Editing a minibinder against Armadillo repeat-containing protein 8

Target, from Symbiodiniaceae (possibly a single domain of the protein): MLSLHSENSRVQAFGCALLQSCACNSPEMRIRIGEMGGVEAIVQAMQQDLKAANVQAFGASALQSLAMQNQDNVRRCHKLKVVDLVADAMEAHPYSLKLREFGEMLTNTIEG

Starting binder, 76 residues: QTVLDVFARNRGEFLADLRAAGILPPDDPGTEAEIVFRLWQEAKRSKDPRLQRIVARAERNFERRLAELEARRRAQ

Backbone model:
């Protein structure tokens, strides 16, 4: 039986990293990615693959980049209950320091 | 940021591979963000072997370069 670290989990984590690469230094791209459903797609990837620590870490990192200084994406994260999702992810992966770091940052961005 | 440099390099190579394969036409009107998002969604559903090979190569390069960066940071 294969583990949950499939090619699909690597594709999901890579997609999150690609979106983050576009968003991290471009407020315009945060807007465009939000408008085309990027927040929802990242959340879906995290929900579908909770057991894949890489998907959770890169997903939280990408959501942080999208929500940073962008209130529409913060509202999207609220609507999708991202704080709860991130809490579940950190509980599932207590040894992932990257997930803990980005999950805490993202929670502060959404609730702050 | 060094991690951001890895992301940007990998994105550029991914797009170049897609253009070389004829998957991404040179006159596509989308921004890079729109293009990568669309192709990510297609890669999740598509069995097109050209697209799958390019995505797999890009993913392997991404993981390799991040591992190299992490190794360099640990050596400091």
């Amino acid at each position: 039986m294969l583990s949950l670290h499939s090619e699909n989990s690597r594709v999901q984590a890579f997609g999150c990293a690609l979106l983050q690469s576009c968003a991290c230094n471009s407020p315009e791209m945060r807007i465009r990615i939000g408008e085309m459903g990027g927040v929802e797609a990242i959340v879906q990837a995290m929900q579908q693959d909770l057991k894949a620590a890489n998907v959770q870490a890169f997903g939280a990192s990408a959501l942080q980049s999208l929500a940073m200084q962008n209130q529409d994406n913060v509202r999207r994260c609220h609507k999708l209950k991202v704080v709860d999702l991130v809490a579940d992810a950190m509980e599932a992966h207590p040894y992932s320091l990257k997930l803990r770091e980005f999950g805490e940052m993202l929670t502060n961005t959404i609730e702050g | 940021q060094t991690v951001l440099d890895v992301f940007a390099r990998n994105r550029g190579e991914f797009l170049a591979d897609l253009r070389a394969a004829g998957i991404l036409p040179p006159d596509d009107p989308g921004t890079e963000a729109e293009i990568v998002f669309r192709l990510w969604q297609e890669a999740k559903r598509s069995k097109d072997p050209r697209l799958q090979r390019i995505v797999a190569r890009a993913e392997r390069n991404f993981e390799r370069r991040l591992a190299e960066l992490e190794a360099r940071r640990r050596a400091q």

The site on the target was helical and largely nonpolar, including Phe14, Leu18, Leu19, Cys22, Met36 and Phe58, with polar groups at Arg10, Gln12, Ser21 and Arg32. Three binder helices lay against it. All structures and binding changes here were computed from predicted interfaces, and none was measured.

The first mutant was p.Ala33Val, in binder helix 2, where alanine sat against target Cys22 and Ile33. Predicted binding showed a large loss relative to the starting design, which remained the incumbent. The mutant could not be placed on the target with confidence, possibly because a branched side chain crowded a spot sized for a methyl group.

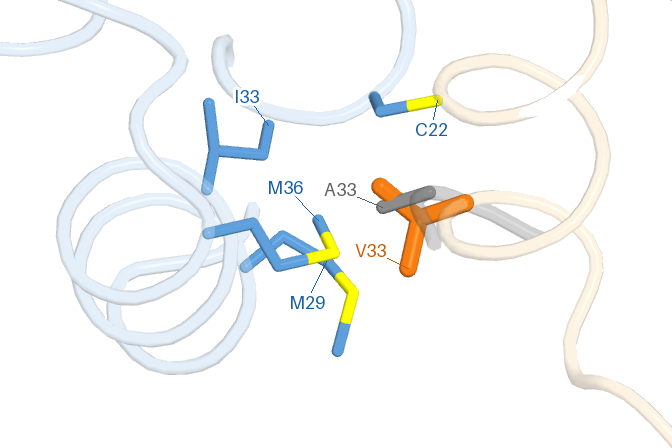
The p.Ala33Val edit, with the old side chain in gray, the new one in orange, and target Cys22, Met29, Ile33 and Met36 in blue. In every panel, a dashed line is a polar contact in that particular model; some don't hold up in repeat predictions, and the text doesn't count them.

In helix 3, p.Phe62Gln replaced a ring that rested on target Phe14, Ala17 and Phe58. Modelled binding after this edit improved greatly, and the mutant became the incumbent. Glutamine only grazed those residues, and binder Phe7 lost its contact with target Ser21. Lost contacts alone did not explain the gain, though a slimmer side chain may have let the helix settle more comfortably.

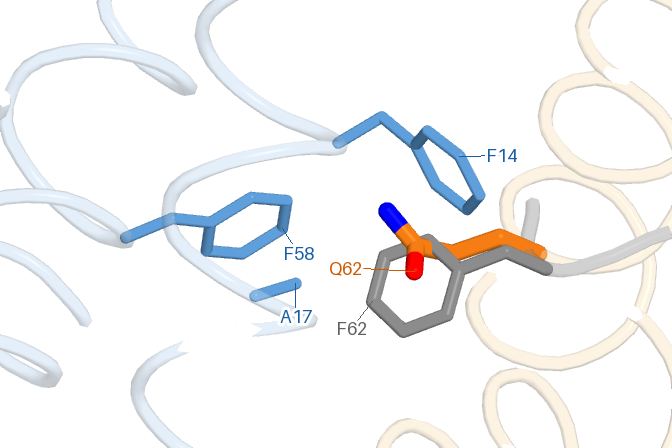
The p.Phe62Gln edit beside target Phe14, Ala17 and Phe58.

Also in helix 3, p.Glu59Trp removed a glutamate that touched target Arg10, Val11 and Phe14, with a salt bridge to Arg10 and a hydrogen bond to the Val11 backbone. Following this edit, the binder was predicted to bind more strongly, and the tryptophan was carried forward. It covered target Arg10, Ala13, Phe14 and Phe58. Its broad ring probably buried enough nonpolar surface to outweigh the lost polar bonds and some lost packing at binder Phe7, Ala33 and Val55.

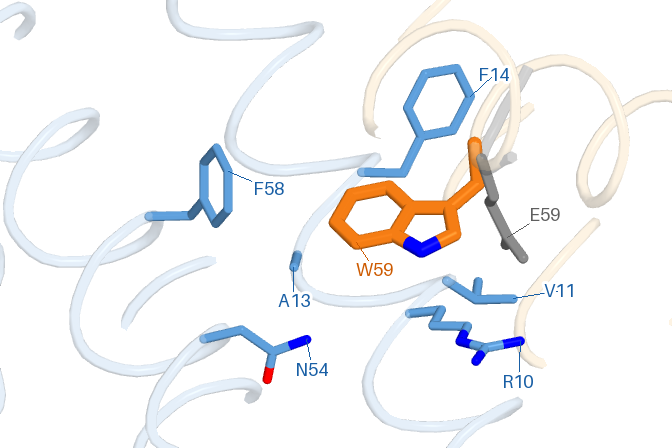
The p.Glu59Trp edit among target Arg10, Val11, Ala13, Phe14, Asn54 and Phe58.

Next came p.Val3Glu + p.Phe37Leu + p.Lys44Leu. Binder Val3, in helix 1, had no lasting target contact; in helix 2, Phe37 lay on target Leu19, Met36, Gly37, Gly38 and Ala41, and Lys44 on Gln12. The computed result for binding was a loss relative to the incumbent, so the edits were dropped. Glu3 stayed off the target, Leu37 kept only Leu19, Met36 and Gly38, and Leu44 switched to target Val11. Binder Val36 and Val55 gained packing, and the loss could not be assigned to any one edit.

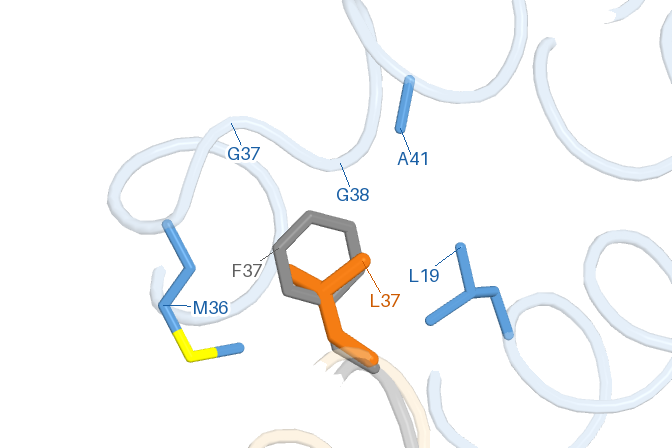
The p.Phe37Leu edit with target Leu19, Met36, Gly37, Gly38 and Ala41.

The edit p.Glu32Asp shortened a helix 2 side chain that only brushed target Cys22. Predicted binding deteriorated sharply, and the incumbent stood. No reliable bound arrangement emerged. Aspartate generally suits helix interiors less well than glutamate, but so faint a contact did not explain the result.

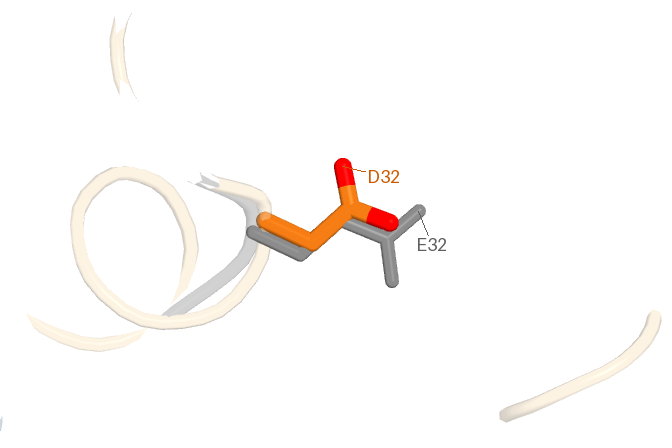
The p.Glu32Asp edit, with no target residue near enough to draw.

In the loop before helix 2, p.Thr31Lys replaced a threonine in light contact with target Met29. Following the edit, the binder was expected to bind far more weakly, and threonine was retained. Lysine just reached target Arg32, while the binder's Gly30 backbone gained a hydrogen bond to that arginine and its Phe7 regained target Gln20. Bringing two positive charges together may have cost more than these contacts returned.

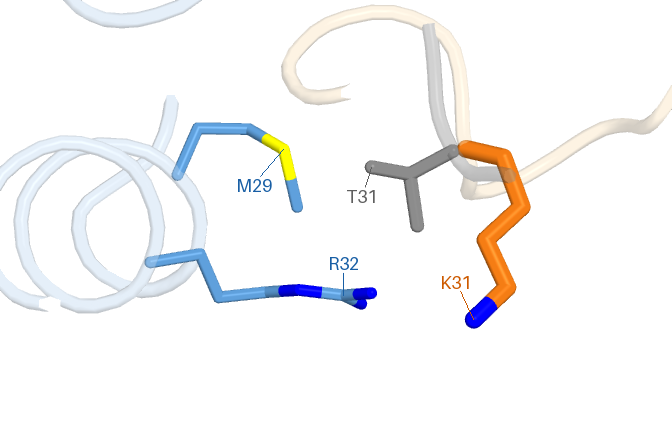
The p.Thr31Lys edit near target Met29 and Arg32.

The mutant p.Phe37Leu + p.Lys44Leu + p.Trp59Ile again changed the ring on the target's Leu19 and Met36 patch and the lysine on target Gln12, along with the tryptophan over target Arg10, Ala13, Phe14 and Phe58. Predicted binding showed a gain over the incumbent, and all three edits were kept. Leu37 met target Leu19 and Met36, Leu44 met Val11 and Gln12, and Ile59 met Arg10, Val11 and Phe14. Binder Glu63 gained a salt bridge to target Arg10, while binder Trp40 lost its hold on Val11. Since both leucines had appeared in a losing mutant, Ile59 may have made the difference, perhaps by making room for that bridge, but it was never tested alone.

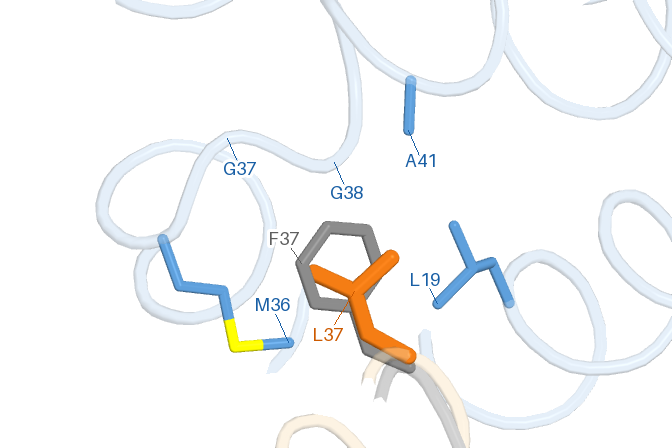
The p.Phe37Leu edit facing target Leu19, Met36, Gly37, Gly38 and Ala41.

With p.Phe14Leu + p.Glu32Arg + p.Leu66Ala, each helix received an edit. Binder Phe14 had rested on the target's own Phe14 and Leu18, Glu32 had skimmed target Cys22, and Leu66 had leaned on target Phe58. Modelled binding deteriorated greatly, and nothing was kept. The complex could not be predicted with confidence. Shrinking two nonpolar contacts was a plausible cause, although the charge reversal could also have contributed.

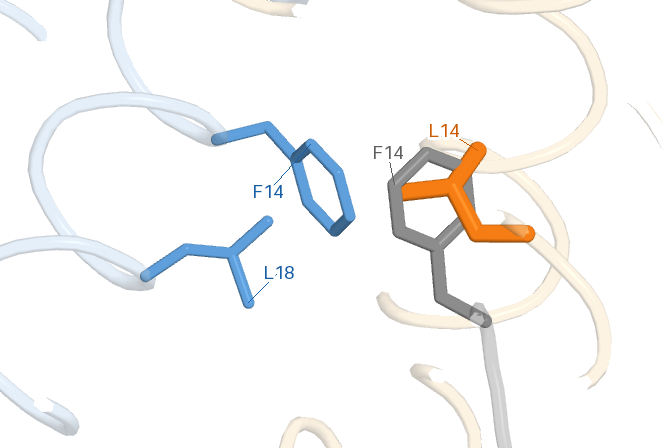
The binder's p.Phe14Leu edit against target Phe14 and Leu18.

In p.Phe7Leu + p.Glu32Asp + p.Leu39Tyr, the old helix 1 phenylalanine touched target Ala17 and Phe58, Glu32 grazed target Cys22, and Leu39 in helix 2 had no persistent partner. Following these edits, the binder was predicted to bind about as strongly as before, and the incumbent stayed. Leu7 kept only Ala17, Asp32 still grazed Cys22, and Tyr39 remained unengaged. Binder Thr31 and Val36 gained packing, while Trp40 lost target Ala45. Asp32 was tolerated here, suggesting that its effect depended on the surrounding sequence.

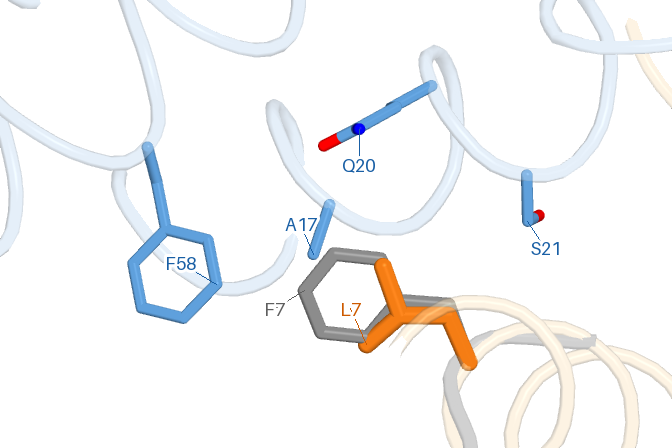
The p.Phe7Leu edit with target Ala17, Gln20, Ser21 and Phe58.

Tried alone, p.Val3Glu put a charge on a helix 1 position without steady target contact. The computed result for binding was parity with the incumbent, and the edit was not adopted. Glutamate found no partner either, which probably explained why it mattered little.

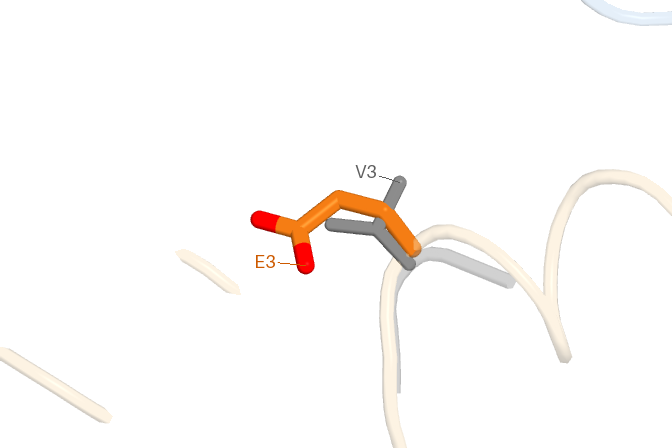
The p.Val3Glu edit, with no target residue within drawing range.

The mutant p.Leu4Phe + p.Phe7Tyr + p.Lys47Arg enlarged two helix 1 residues, Leu4 on target Gln20 and Cys24 and Phe7 on target Ala17 and Phe58, and changed a loop lysine that had no regular contact. Predicted binding deteriorated steeply, and the edits were discarded. Phe4 lost Cys24 and scarcely reached Gln20, Tyr7 added Gln20 to the old contacts, and Arg47 stayed clear. A poor fit of the bulkier helix 1 face seemed likely, though no edit was isolated.

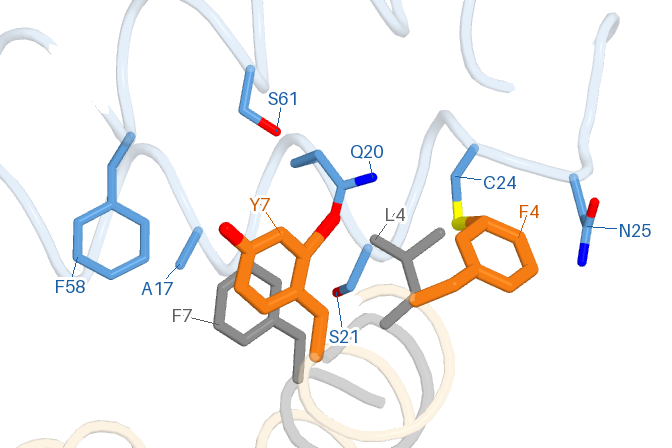
The p.Leu4Phe + p.Phe7Tyr edits among target Ala17, Gln20, Ser21, Cys24, Asn25, Phe58 and Ser61.

Next was p.Arg11Ala + p.Phe14Met + p.Glu63Lys. Binder Arg11, in helix 1, lay along target Leu18, Ser21 and Cys22 and hydrogen-bonded to both the side chain and backbone of Ser21. Binder Phe14 covered target Phe14 and Leu18, and Glu63, in helix 3, paired with target Arg10. Following these edits, the binder was expected to bind much more weakly, and the incumbent held. No trustworthy placement was found. Lost hydrogen bonds, a lost ring and a positive charge facing Arg10 could each have contributed.

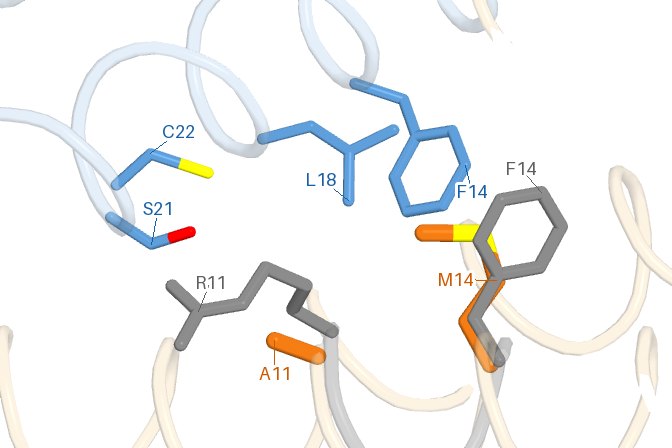
The p.Arg11Ala + p.Phe14Met edits laid onto the earlier design's pose, with target Phe14, Leu18, Ser21 and Cys22.

The single edit p.Glu32Asp was then made on the current incumbent, whose glutamate still only brushed target Cys22. Modelled binding showed a large loss, and glutamate stayed. As before with this edit alone, the bound position was uncertain. The contacts did not reveal why aspartate had been tolerated alongside binder Leu7 and Tyr39.

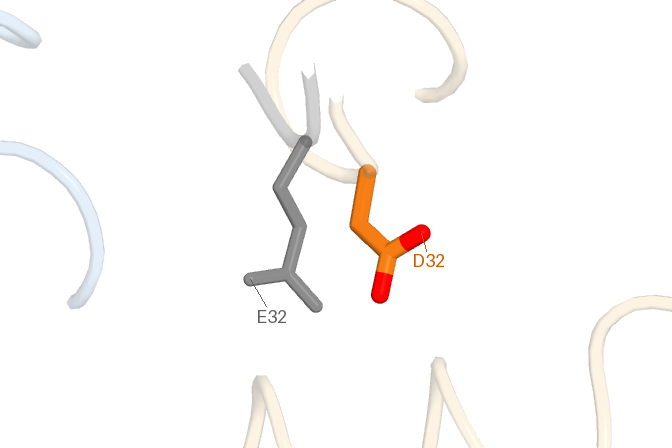
The p.Glu32Asp edit, with no target residue close enough to show.

The mutant p.Leu4Ser + p.Ala33Val + p.Glu63Leu altered the leucine on target Gln20 and Cys24, the alanine on target Cys22 and Ile33, and the glutamate bridged to target Arg10. Predicted binding deteriorated severely, and none was retained. The binder shifted: Ser4 lost contact, Val33 met target Cys22 and Met29, and Leu63 moved onto target Phe14, Ala17 and Leu18. Helix 2 gained contacts, but binder Phe7 lost Ala17 and Phe58, and Arg11 lost Leu18. Crowding by valine would fit its earlier result, although the other edits also removed interactions.

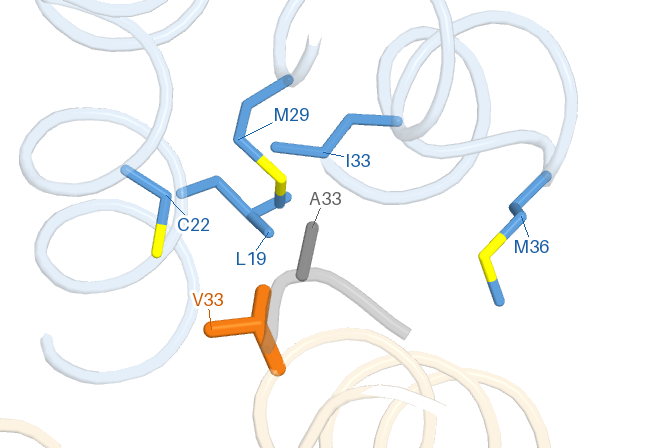
The p.Ala33Val edit with target Leu19, Cys22, Met29, Ile33 and Met36.

In helix 1, p.Phe14Lys replaced the binder ring resting on target Phe14 and Leu18. Following this edit, the binder was predicted to bind far more weakly, and phenylalanine was kept. No dependable complex emerged, probably because a flexible, charged side chain was a poor match for that nonpolar patch.

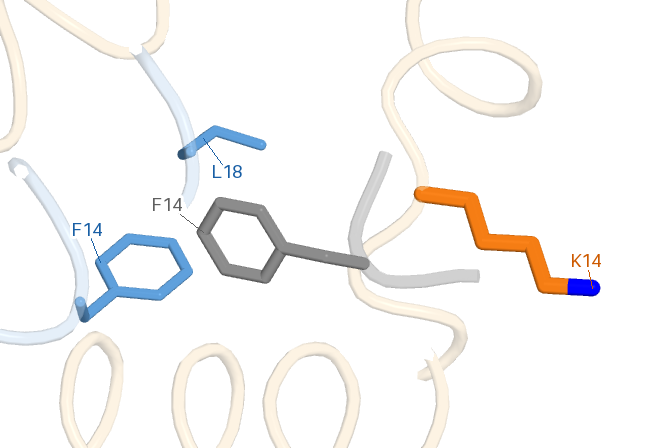
The binder's p.Phe14Lys edit beside target Phe14 and Leu18.

The mutant p.Arg11Met + p.Ile59Val + p.Glu63Asp changed the arginine bonded to target Ser21, the isoleucine on target Arg10, Val11 and Phe14, and the glutamate paired with Arg10. The computed result for binding was a large loss relative to the incumbent, and the edits were dropped. Val59 and Asp63 kept their partners, and Met11 kept the packing but lost both hydrogen bonds to Ser21. Binder Trp40 also traded its hydrogen bond to target Gln12 for one to the Val11 backbone. The missing Ser21 bonds were a likely cause, though not separable from the other changes.

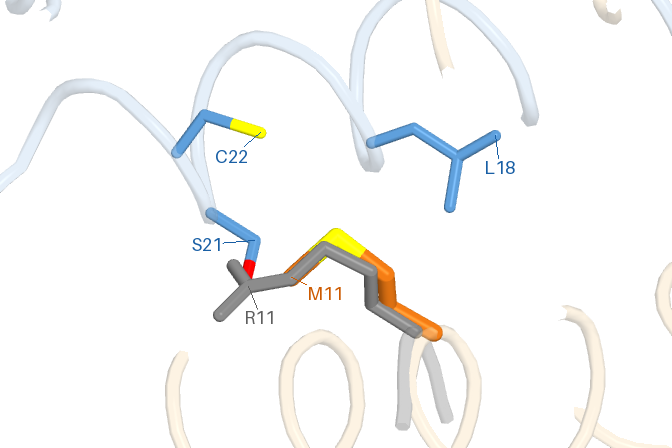
The p.Arg11Met edit with target Leu18, Ser21 and Cys22.

The best design carried p.Phe37Leu + p.Lys44Leu + p.Glu59Ile + p.Phe62Gln relative to the start and was predicted to bind far more strongly.

Final binder: QTVLDVFARNRGEFLADLRAAGILPPDDPGTEAEIVLRLWQEALRSKDPRLQRIVARAIRNQERRLAELEARRRAQ

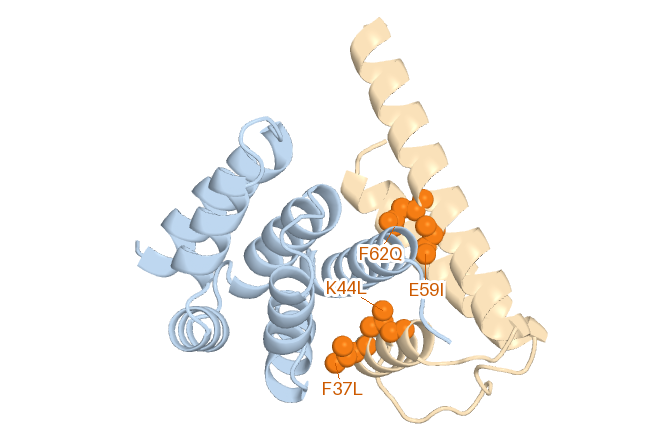
The whole final complex, with the target in pale blue, the binder in pale orange and side chains that differ from the start as orange spheres.

The predictions favored a nonpolar binder face with a few polar anchors. In helix 1, that meant an aromatic Phe14 on target Phe14 and Leu18, Leu4 by target Cys24, and Arg11 bonded to target Ser21. In helix 2, it meant a small Ala33 against target Cys22 and Ile33, with leucines accepted at 37 and 44. Between them, Trp40 made broad contact around target Gly15 and Leu19 but was never edited. In helix 3, the predictions favored a nonpolar residue at 59, glutamine over phenylalanine at 62, and Glu63 facing target Arg10. Support for binder positions 4, 11, 37, 44 and 63 came only from combined edits. Single edits argued against lysine at 14 or 31, valine at 33, and aspartate introduced alone at 32.